# Side-chain chemistry at a nanobody interface with a single-stranded DNA-binding protein

A β-sheet surface that mixes charged and water-avoiding side chains poses a chemical problem: a binder must cover the nonpolar patches without stranding polar groups away from water. The site considered here, on a single-stranded DNA-binding protein from Sphingobacteriaceae, is such a surface, bordered by loops. The binder is a 113-residue nanobody. All structures are models, and every stated effect on binding comes from calculation rather than measurement.

Target sequence: MQQITGKLTADATVKTLESGKEVVRFSIVDNDSYKPKGSDETKQIATFFNCSYWFNTNVAKVLRKGAVVRLDGRLSARGYTTNTGDNGASLDFLANYINVLAYAAKKESETNAAATASEKATDEKDDLPF

Starting nanobody: QVQLQESGGGLVQPGGSLRLSCAASGTLSNIPELGWYRQAPGKERELVASIDPYDNTDYAESVEGRFTISRDNVKNTLYLQMNSLKPEDTAMYYCRDFYDESWGQGTQVTVSS

Modelled complex:
């Protein structure tokens, strides 16, 4: 069982398969930075993970772009060759547990609608593991 | 675009065994649920077996106990081990990616004396 932390790069999607199972798919990025000796410039390291989650898909409602999550599950890596012959790698994460560390900022139009539906959203916020 | 290629079909006597393989050009390990279908002449395509990312399997009643679905994420290959084959197992067998909704070209299995 591995743990990863990162920020969603886009809103999660839910797809219903013909088997009737539902899967939540999303990508997260782990941003890291350092300042090389003798430089004023900060260097960035971004690591992307392609995530899937097969259990309670209601969590997708809070998995929006910019949310910060910690995932428990299984990490795997895959190499590939692009159409131009370059080598790449994909990091895939099969999540067993999703811990929302920070929720995404609400959109202005969602603020009015969320006022009446916020009781369900506050259940998610009240259950923050920190 | 993902392409799926089945192999391992052939002619076999009743009671015999075959192992089907499905190779993906692409990444099979990124595919959340995979399965085998079959289509006998004049029949609709039917689900035979499926496997999810947690290795939970499901089988058609007609093949349960005789067929075993498995996969190798290192080789990006889906397998169907078919034992105790019967004439009614004669069909074109297809692998399918349930997320991408992709089909392979099929491999023929013929069970006859």
């Amino acid at each position: 069982m591995q743990q990863i932390t990162g920020k969603l790069t886009a809103d999660a999607t839910v797809k219903t398969l013909e088997s009737g199972k539902e899967v939540v798919r999303f990508s997260i990025v782990d941003n890291d930075s350092y300042k090389p000796k003798g430089s004023d410039e900060t260097k960035q390291i971004a690591t992307f993970f392609n995530c899937s989650y097969w259990f309670n898909t209601n969590v997708a409602k809070v998995l929006r772009k910019g949310a910060v999550v910690r995932l428990d599950g299984r990490l795997s890596a895959r190499g590939y060759t692009t159409n131009t012959g370059d080598n790449g790698a994909s990091l895939d994460f099969l999540a067993n547990y999703i811990n929302v560390l920070a929720y995404a900022a609400k959109k202005e139009s969602e603020t009015n609608a969320a006022a009446t539906a916020s009781e369900k959203a506050t259940d998610e916020k009240d259950d923050l593991p920190f | 675009q993902v392409q799926l290629q089945e192999s391992g079909g052939g002619l076999v006597q009743p009671g015999g065994s075959l192992r089907l393989s499905c190779a993906a050009s692409g990444t099979l390990s990124n595919i959340p649920e995979l399965g085998w279908y079959r289509q006998a002449p004049g029949k609709e395509r039917e689900l035979v077996a499926s496997i999810d990312p947690y290795d939970n399997t499901d089988y058609a009643e007609s093949v349960e106990g005789r067929f075993t679905i498995s996969r190798d994420n290192v080789k990006n290959t889906l397998y169907l081990q078919m034992n105790s084959l019967k004439p009614e197992d004669t069909a074109m067998y297809y692998c399918r990616d349930f997320y991408d909704e992709s089909w392979g070209q099929g491999t023929q299995v013929t069970v006859s004396s």

Numbering is sequential along each chain, with no antibody scheme applied. Substitutions are always in the nanobody, and each trial is made on and compared with the current lead, initially the starting design.

## The three binding loops

Trial 1 combines D52E and Y54D in CDR2 with F98P in CDR3. The starting design cannot be placed reliably on the target, so the original residues have no assignable partners. The variant is a poorer predicted binder. It also lacks a reliable pose, and the effects of removing two aromatic rings and lengthening an acid cannot be separated.

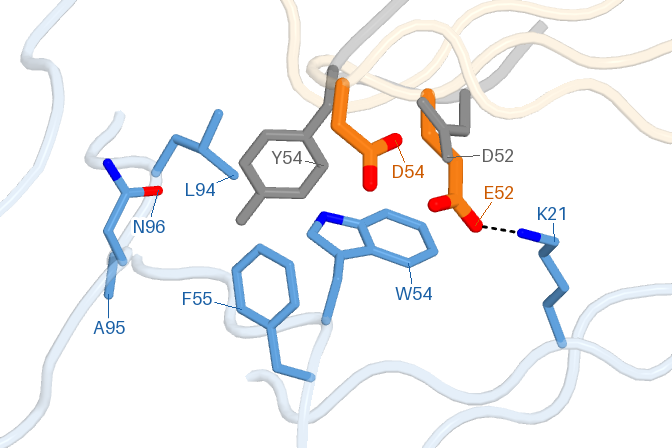
Y54D and D52E near target K21, W54, F55 and L94, with old side chains in gray, new ones in orange and target residues in blue. In every panel, a dashed line is a polar contact in that particular model; some don't hold up in repeat predictions, and the text doesn't count them.

Trial 2 makes N30I in CDR1, replacing an amide of unknown contacts with a branched hydrocarbon. Predicted binding is essentially unchanged. I30 rests against target R25, but this brings no clear advantage, and the starting design remains the current lead.

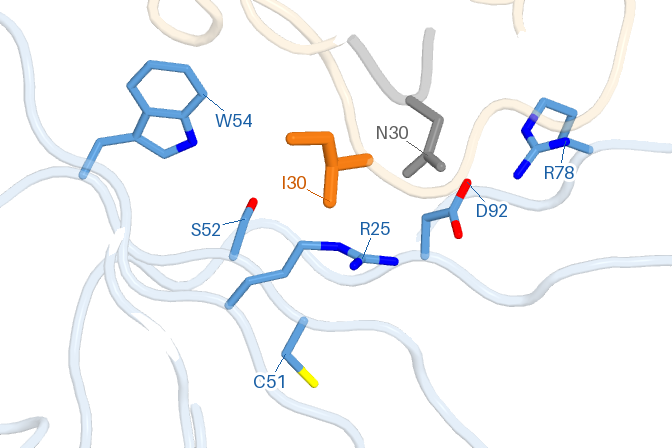
N30I with target R25, S52, W54, R78 and D92.

Trial 3, P53G, exchanges a rigid CDR2 proline, likewise without assigned partners, for the most flexible residue. The substitution is expected to reduce affinity. A looser loop could be responsible, although neither design has a pose dependable enough to show this.

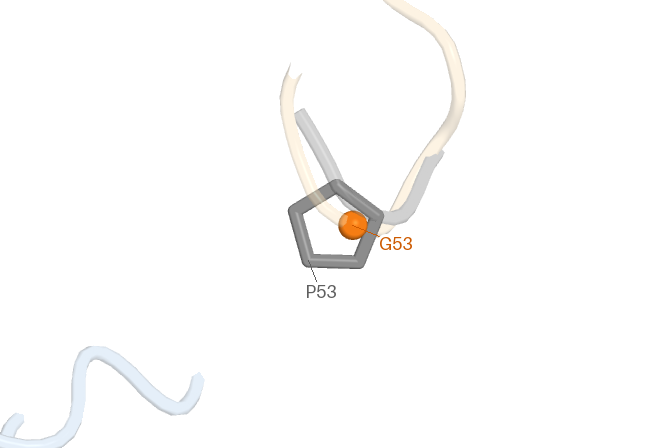
P53G, with the old binder laid onto the new pose and no target residue near enough to draw.

Trial 4, I31L, moves the branch point of a CDR1 side chain whose contacts are so far undefined. The modelled interface improves, and the variant becomes the current lead. The nanobody now has a credible pose, with L31 against target D92 and L94. Since the two isomers are similarly hydrophobic, shape is the likely cause: leucine branches farther from the backbone and may settle onto the strand more easily.

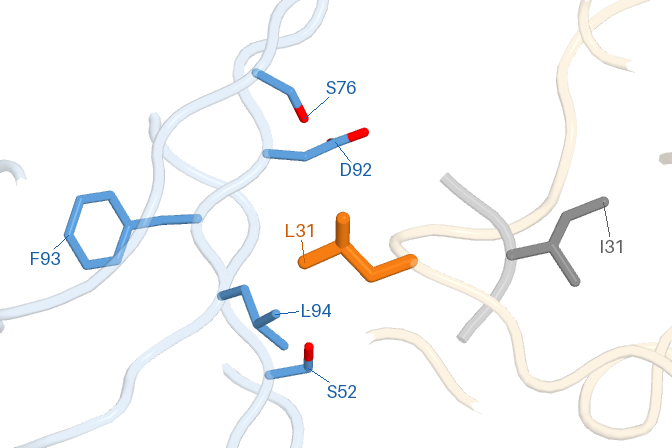
I31L with target S52, S76, D92, F93 and L94, the old binder laid onto the new pose.

## CDR2 and the target's aromatic loop

Trial 5 tests Y54N. The nanobody's tyrosine lies against target W54, F55 and L94 and hydrogen-bonds to the backbone of target A95. The variant is a much poorer predicted binder, and its placement becomes uncertain. Asparagine can form hydrogen bonds, but it probably has neither the reach nor the broad nonpolar face that this patch requires.

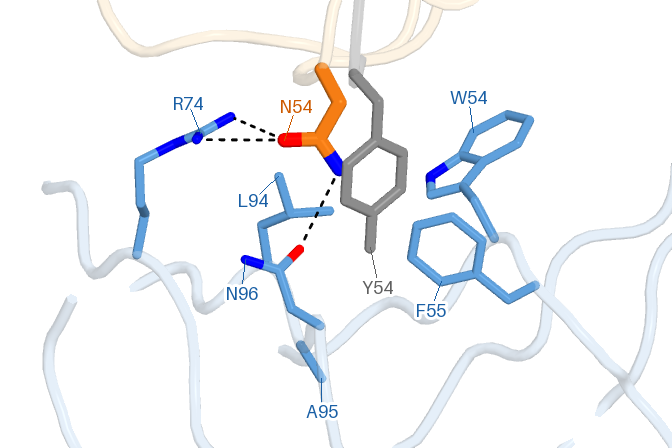
Y54N with target W54, F55, L94, A95 and N96.

Trial 6, T57A, trims a CDR2 threonine that has no persistent contact with the target. The modelled interface deteriorates, and the pose is no longer dependable. Contacts do not explain this; threonine, which favors extended backbone, may help support the loop.

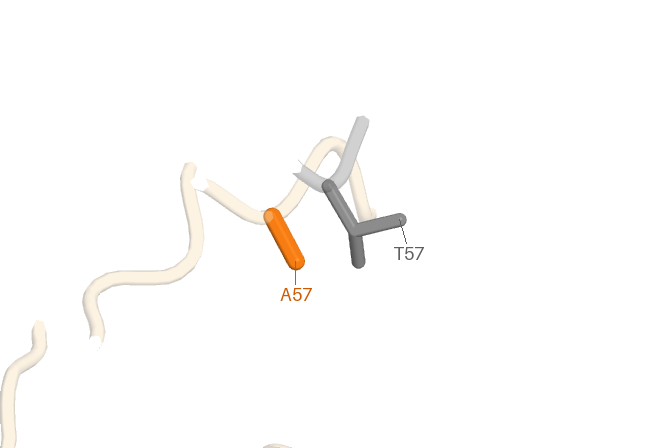
T57A, with no target residue near enough to draw.

## CDR1 along the sheet

Trial 7 introduces G26F, L28I and N30I together. G26 has no lasting partner, while the L28 backbone hydrogen-bonds to target R78. N30 hydrogen-bonds through its own backbone to target R25, bonds to the backbone of target N50, and lies against target N50 and D92.

The combination is expected to enhance affinity, and all three substitutions enter the current lead. F26 only grazes the target from Y80 to N83, I28 packs against target R78 and Y80, and I30 keeps the backbone bond to R25 while leaning on R25 and N50. Added nonpolar contact may help, but no single substitution can be credited, and N30I alone was neutral in the starting design.

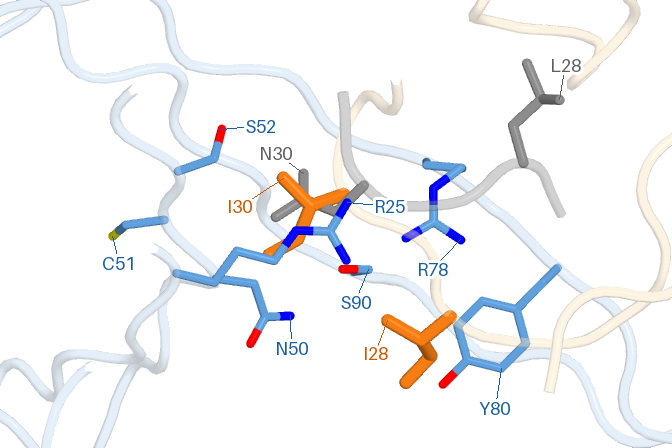
N30I and L28I with target R25, N50, R78 and Y80.

## Contacts of CDR2, CDR3 and neighboring CDR1 residues

Trial 8 applies Y54N to the updated lead, in which the tyrosine keeps its earlier contacts and also hydrogen-bonds to target N96. Predicted affinity falls sharply, and the model again finds no reliable placement. The altered CDR1 evidently cannot compensate for the missing tyrosine.

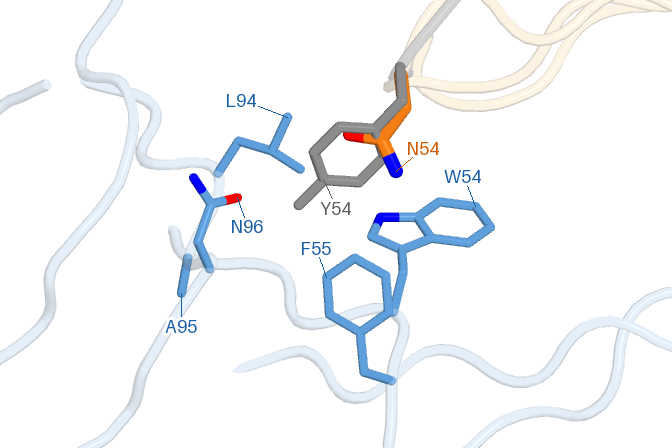
Y54N with target W54, F55, L94, A95 and N96, the variant laid onto the earlier design's pose.

Trial 9 combines T27Y, D52W and Y99L. T27 makes no consistent contact, and D52 forms a salt bridge with target K21. Y99 lies across target K15, L17, V23 and R25, with a backbone hydrogen bond to K15. The modelled interface deteriorates severely, leaving no trustworthy pose. Loss of the charge pair, reduced coverage by residue 99 or crowding by the new rings could each contribute.

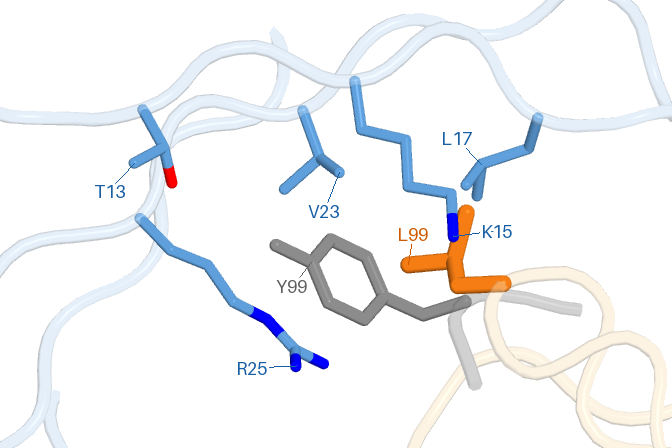
Y99L with target K15, L17, V23 and R25, the variant laid onto the earlier design's pose.

Trial 10 makes S29W, F98K and E101Q. The S29 backbone hydrogen-bonds to target R78, F98 covers target L17, E18 and S19, and E101 pairs with target K15. This is a far poorer predicted binder that cannot be positioned with confidence. Removing an acid and adding a lysine plausibly suits a lysine- and arginine-rich site badly, but the bulky tryptophan or the lost phenylalanine ring may matter as much.

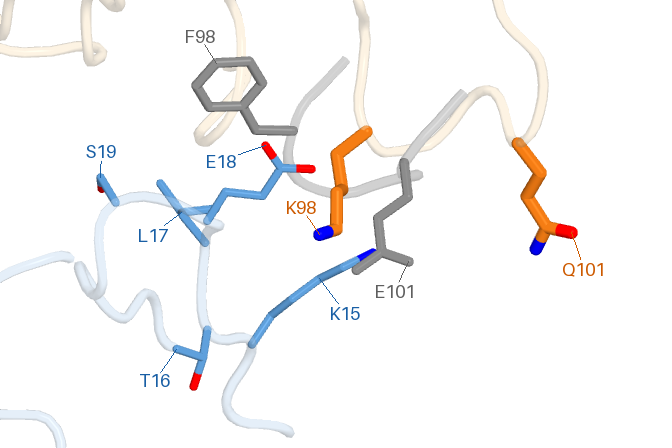
F98K and E101Q with target K15, L17, E18 and S19.

## The end of CDR1

Trial 11, P32S, replaces a proline that only brushes target R25. The result is a better predicted binder, which becomes the current lead. S32 has no steady partner, but the nanobody shifts: S29 now packs against target R78 and hydrogen-bonds to target D92, and I30 reaches target R74. In exchange, I30 leaves target N50, E33 loses a salt bridge to target K21, and R96 moves off target E18. The gain appears indirect, perhaps because releasing the proline's backbone constraint lets CDR1 fit the sheet better.

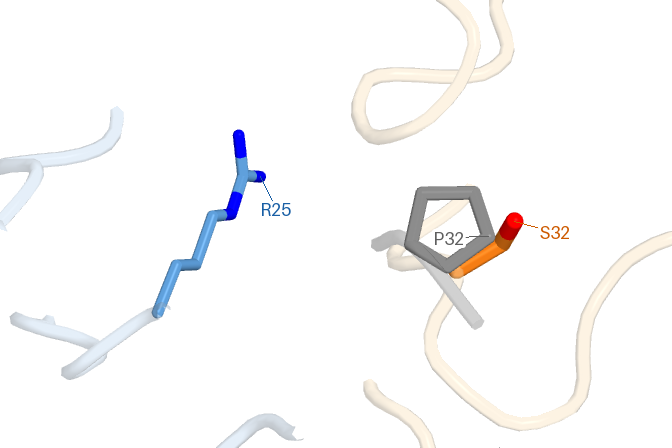
P32S with target R25.

Trial 12 makes E33Y at a glutamate that rests against target L17 and W54. The substitution is expected to reduce affinity greatly. Y33 retains both neighbors and adds target K21, while the nanobody's R96 forms a salt bridge with target E18. However, the pose moves, T27 loses a backbone hydrogen bond to target R78, and S29 and I30 slip off target R78 and R74, respectively. The larger ring probably gains local contact at the cost of displacing the rest of the loop.

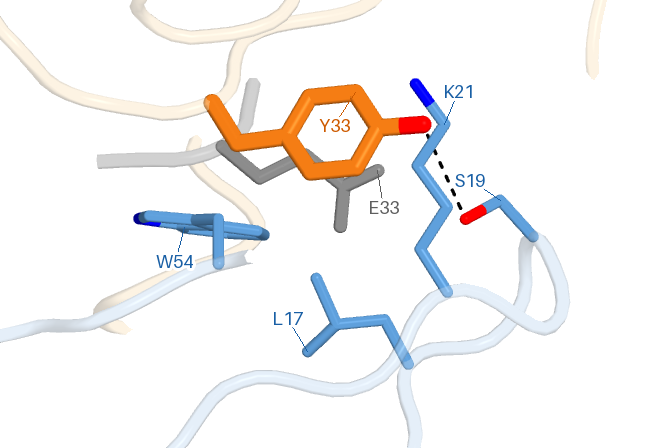
E33Y with target L17, S19, K21 and W54.

## The aromatic patch and the adjoining strands

Trial 13, Y54I, puts an aliphatic residue in place of the tyrosine that contacts target W54, F55 and L94 and hydrogen-bonds to target A95 and N96. The modelled interface deteriorates. I54 still meets the two target rings but loses L94 and the hydrogen bonds. Nearby, the salt bridge from D52 to target K21 gives way to simple packing, and the nanobody's S50 hydrogen-bonds to that lysine. Hydrophobicity seems to preserve only part of the tyrosine's role.

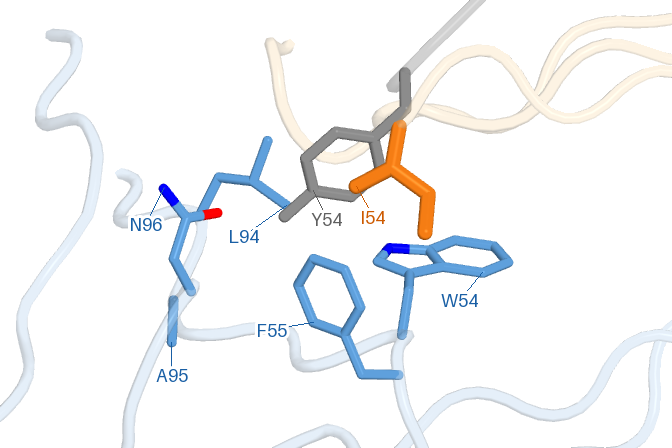
Y54I with target W54, F55, L94, A95 and N96.

Trial 14, I30Y, enlarges a side chain now seated against target R74, S76, D92 and L94. Predicted binding is much weaker. Y30 merely skims target R74, L75 and S76. The neighboring L31 moves from target N50 and S52 toward R74 and S76, and although F26 gains target G79, T27 loses its backbone bond to target R78. The space probably accommodates a compact branched group better than a long, flat ring.

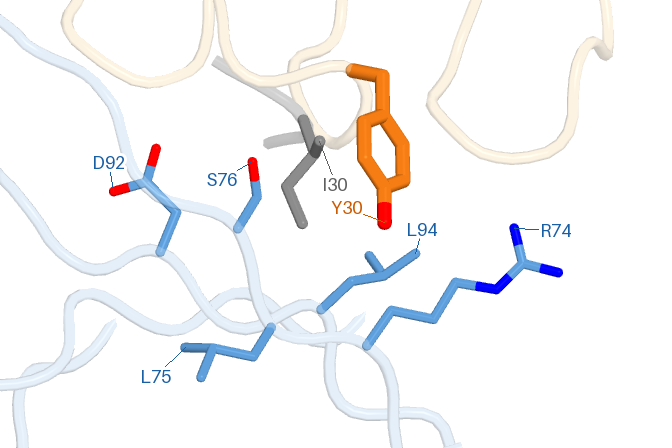
I30Y with target R74, L75, S76, D92 and L94.

## The start of CDR1

Trial 15, F26G, restores the original glycine in place of a ring that now lies against target Y80 and T81. The modelled interface improves, and the reversion is carried into the current lead. G26 has no regular target contact, while the F98 backbone gains a hydrogen bond to target R25. Glycine may permit a more favorable loop conformation, worth more than the peripheral packing. A substitution accepted as part of a group, as G26F was, need not be useful itself.

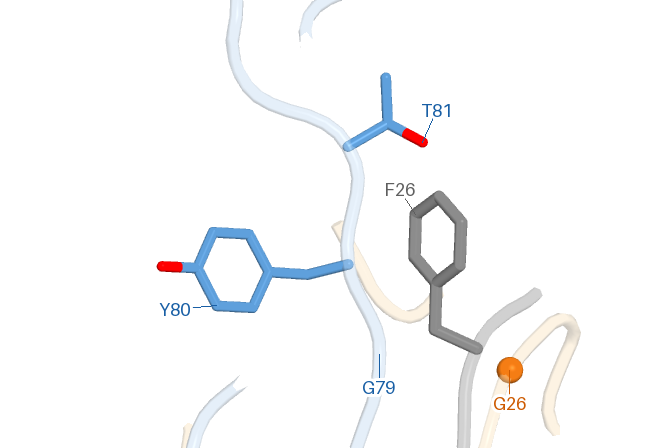
F26G with target G79, Y80 and T81.

## Contacts across the sheet

Trial 16 combines three conservative substitutions, I30L, Y54F and Y99W. I30 packs against target R74, S76 and D92, and Y54 has its aromatic contacts and hydrogen bonds to target A95 and N96. Y99 now only lightly touches target R25, N50, S52 and R78.

The variant is a markedly poorer predicted binder. L30 makes only glancing contact with target S76 and L94, and F54 keeps the packing but, lacking a hydroxyl, loses the hydrogen bonds. W99 spreads over target T13, K15, V23 and R25, with a backbone bond to K15. The nanobody's E33 and R96 gain salt bridges to target K21 and E18, yet T27 leaves target R78 and framework Y37 loses its packing on E18. The new contacts apparently fail to offset those lost, although no one substitution can be blamed.

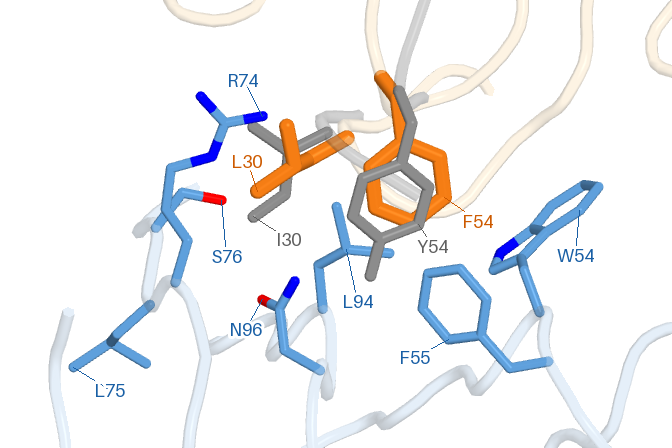
Y54F and I30L with target W54, F55, R74, S76, L94 and N96.

Trial 17, S29D, places a negative charge where serine packs against target R78 and hydrogen-bonds to target D92. The modelled interface deteriorates substantially. D29 forms a salt bridge with target R25, and the pose shifts, again pairing E33 with target K21 and R96 with target E18. T27 loses its backbone bond to target R78, and I30 leaves target R74 and S76. A likely explanation is that aspartate cannot replace serine as a hydrogen-bond donor and is repelled by D92, pulling CDR1 out of place.

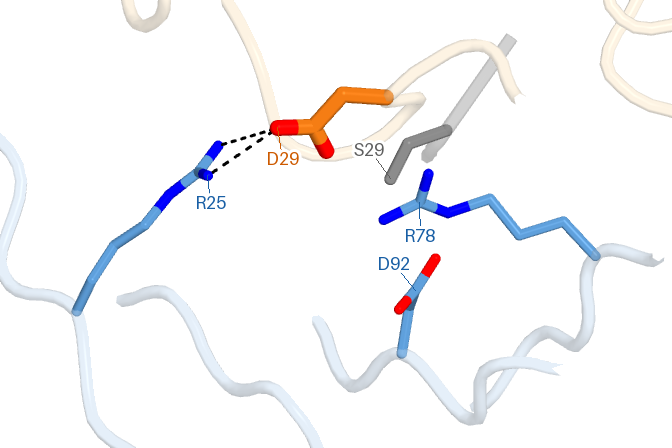
S29D with target R25, R78 and D92.

Trial 18, Y54V, shortens the tyrosine that spans target W54, F55 and L94 and bonds to target A95 and N96. This substitution is expected to reduce affinity, and it is not retained. Like isoleucine, valine touches only the two target rings. Both are less damaging in the models than asparagine was in earlier leads, suggesting that nonpolar contact holds the pose while tyrosine's length and hydroxyl add further benefit.

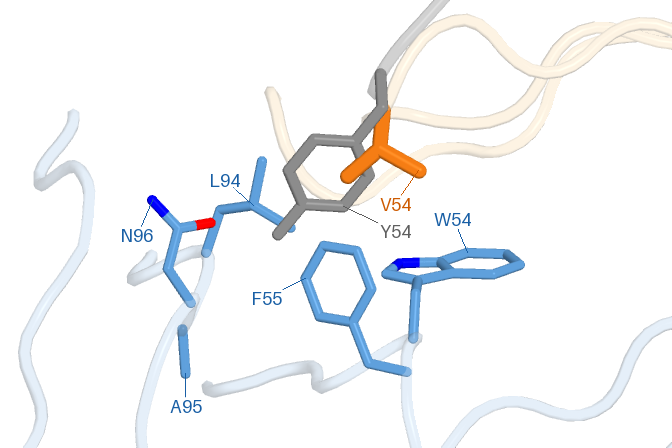
Y54V with target W54, F55, L94, A95 and N96.

## The complete interface

The best design overall is the lead from trial 15, which carries L28I, N30I, I31L and P32S. It has a confidently modelled interface and is a far better predicted binder than the starting nanobody.

Final nanobody: QVQLQESGGGLVQPGGSLRLSCAASGTISILSELGWYRQAPGKERELVASIDPYDNTDYAESVEGRFTISRDNVKNTLYLQMNSLKPEDTAMYYCRDFYDESWGQGTQVTVSS

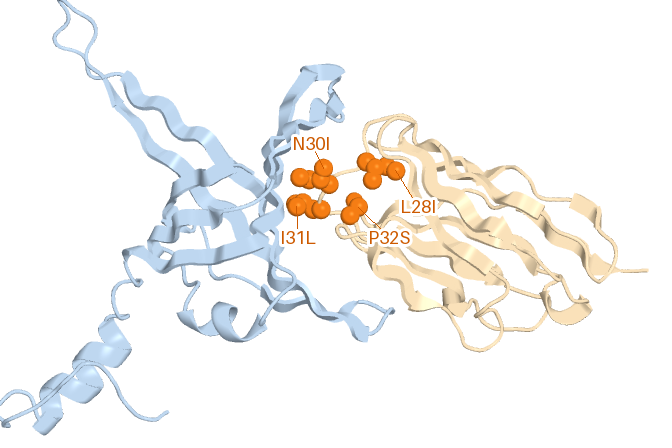
The final complex, with the target in pale blue, the nanobody in pale orange and side chains that differ from the start as orange spheres.

The predictions favor a CDR1 that lies closely along the target's strands. Leucine suits position 31, covering target N50 to S52 and D92 to L94, and compact isoleucine suits position 30, against target R74, S76 and D92. A small, neutral hydrogen-bond donor is preferred at 29, facing target D92, with the T27 backbone bonded to target R78. Glycine at 26 and serine at 32 are favored despite having no steady contacts.

In CDR2, the models prefer tyrosine at 54 to every replacement tried, with its ring against target W54, F55 and L94 and hydrogen bonds to target A95 and N96. P53, which packs against target W54 and L94, and T57 are also worth keeping. Around this core, the nanobody's D52 and D58 pair with target K21, D100 with target R78, and E101 with target K15, although these acids were not tested individually. E33 and Y37 hydrogen-bond to target S19 and E18, respectively.

The predictions disfavor tyrosine at 30 or 33, an acid at 29, and a small polar or aliphatic residue at 54. Above all, they argue against gaining a salt bridge or extra packing at the expense of CDR1's fit along target R74 to R78.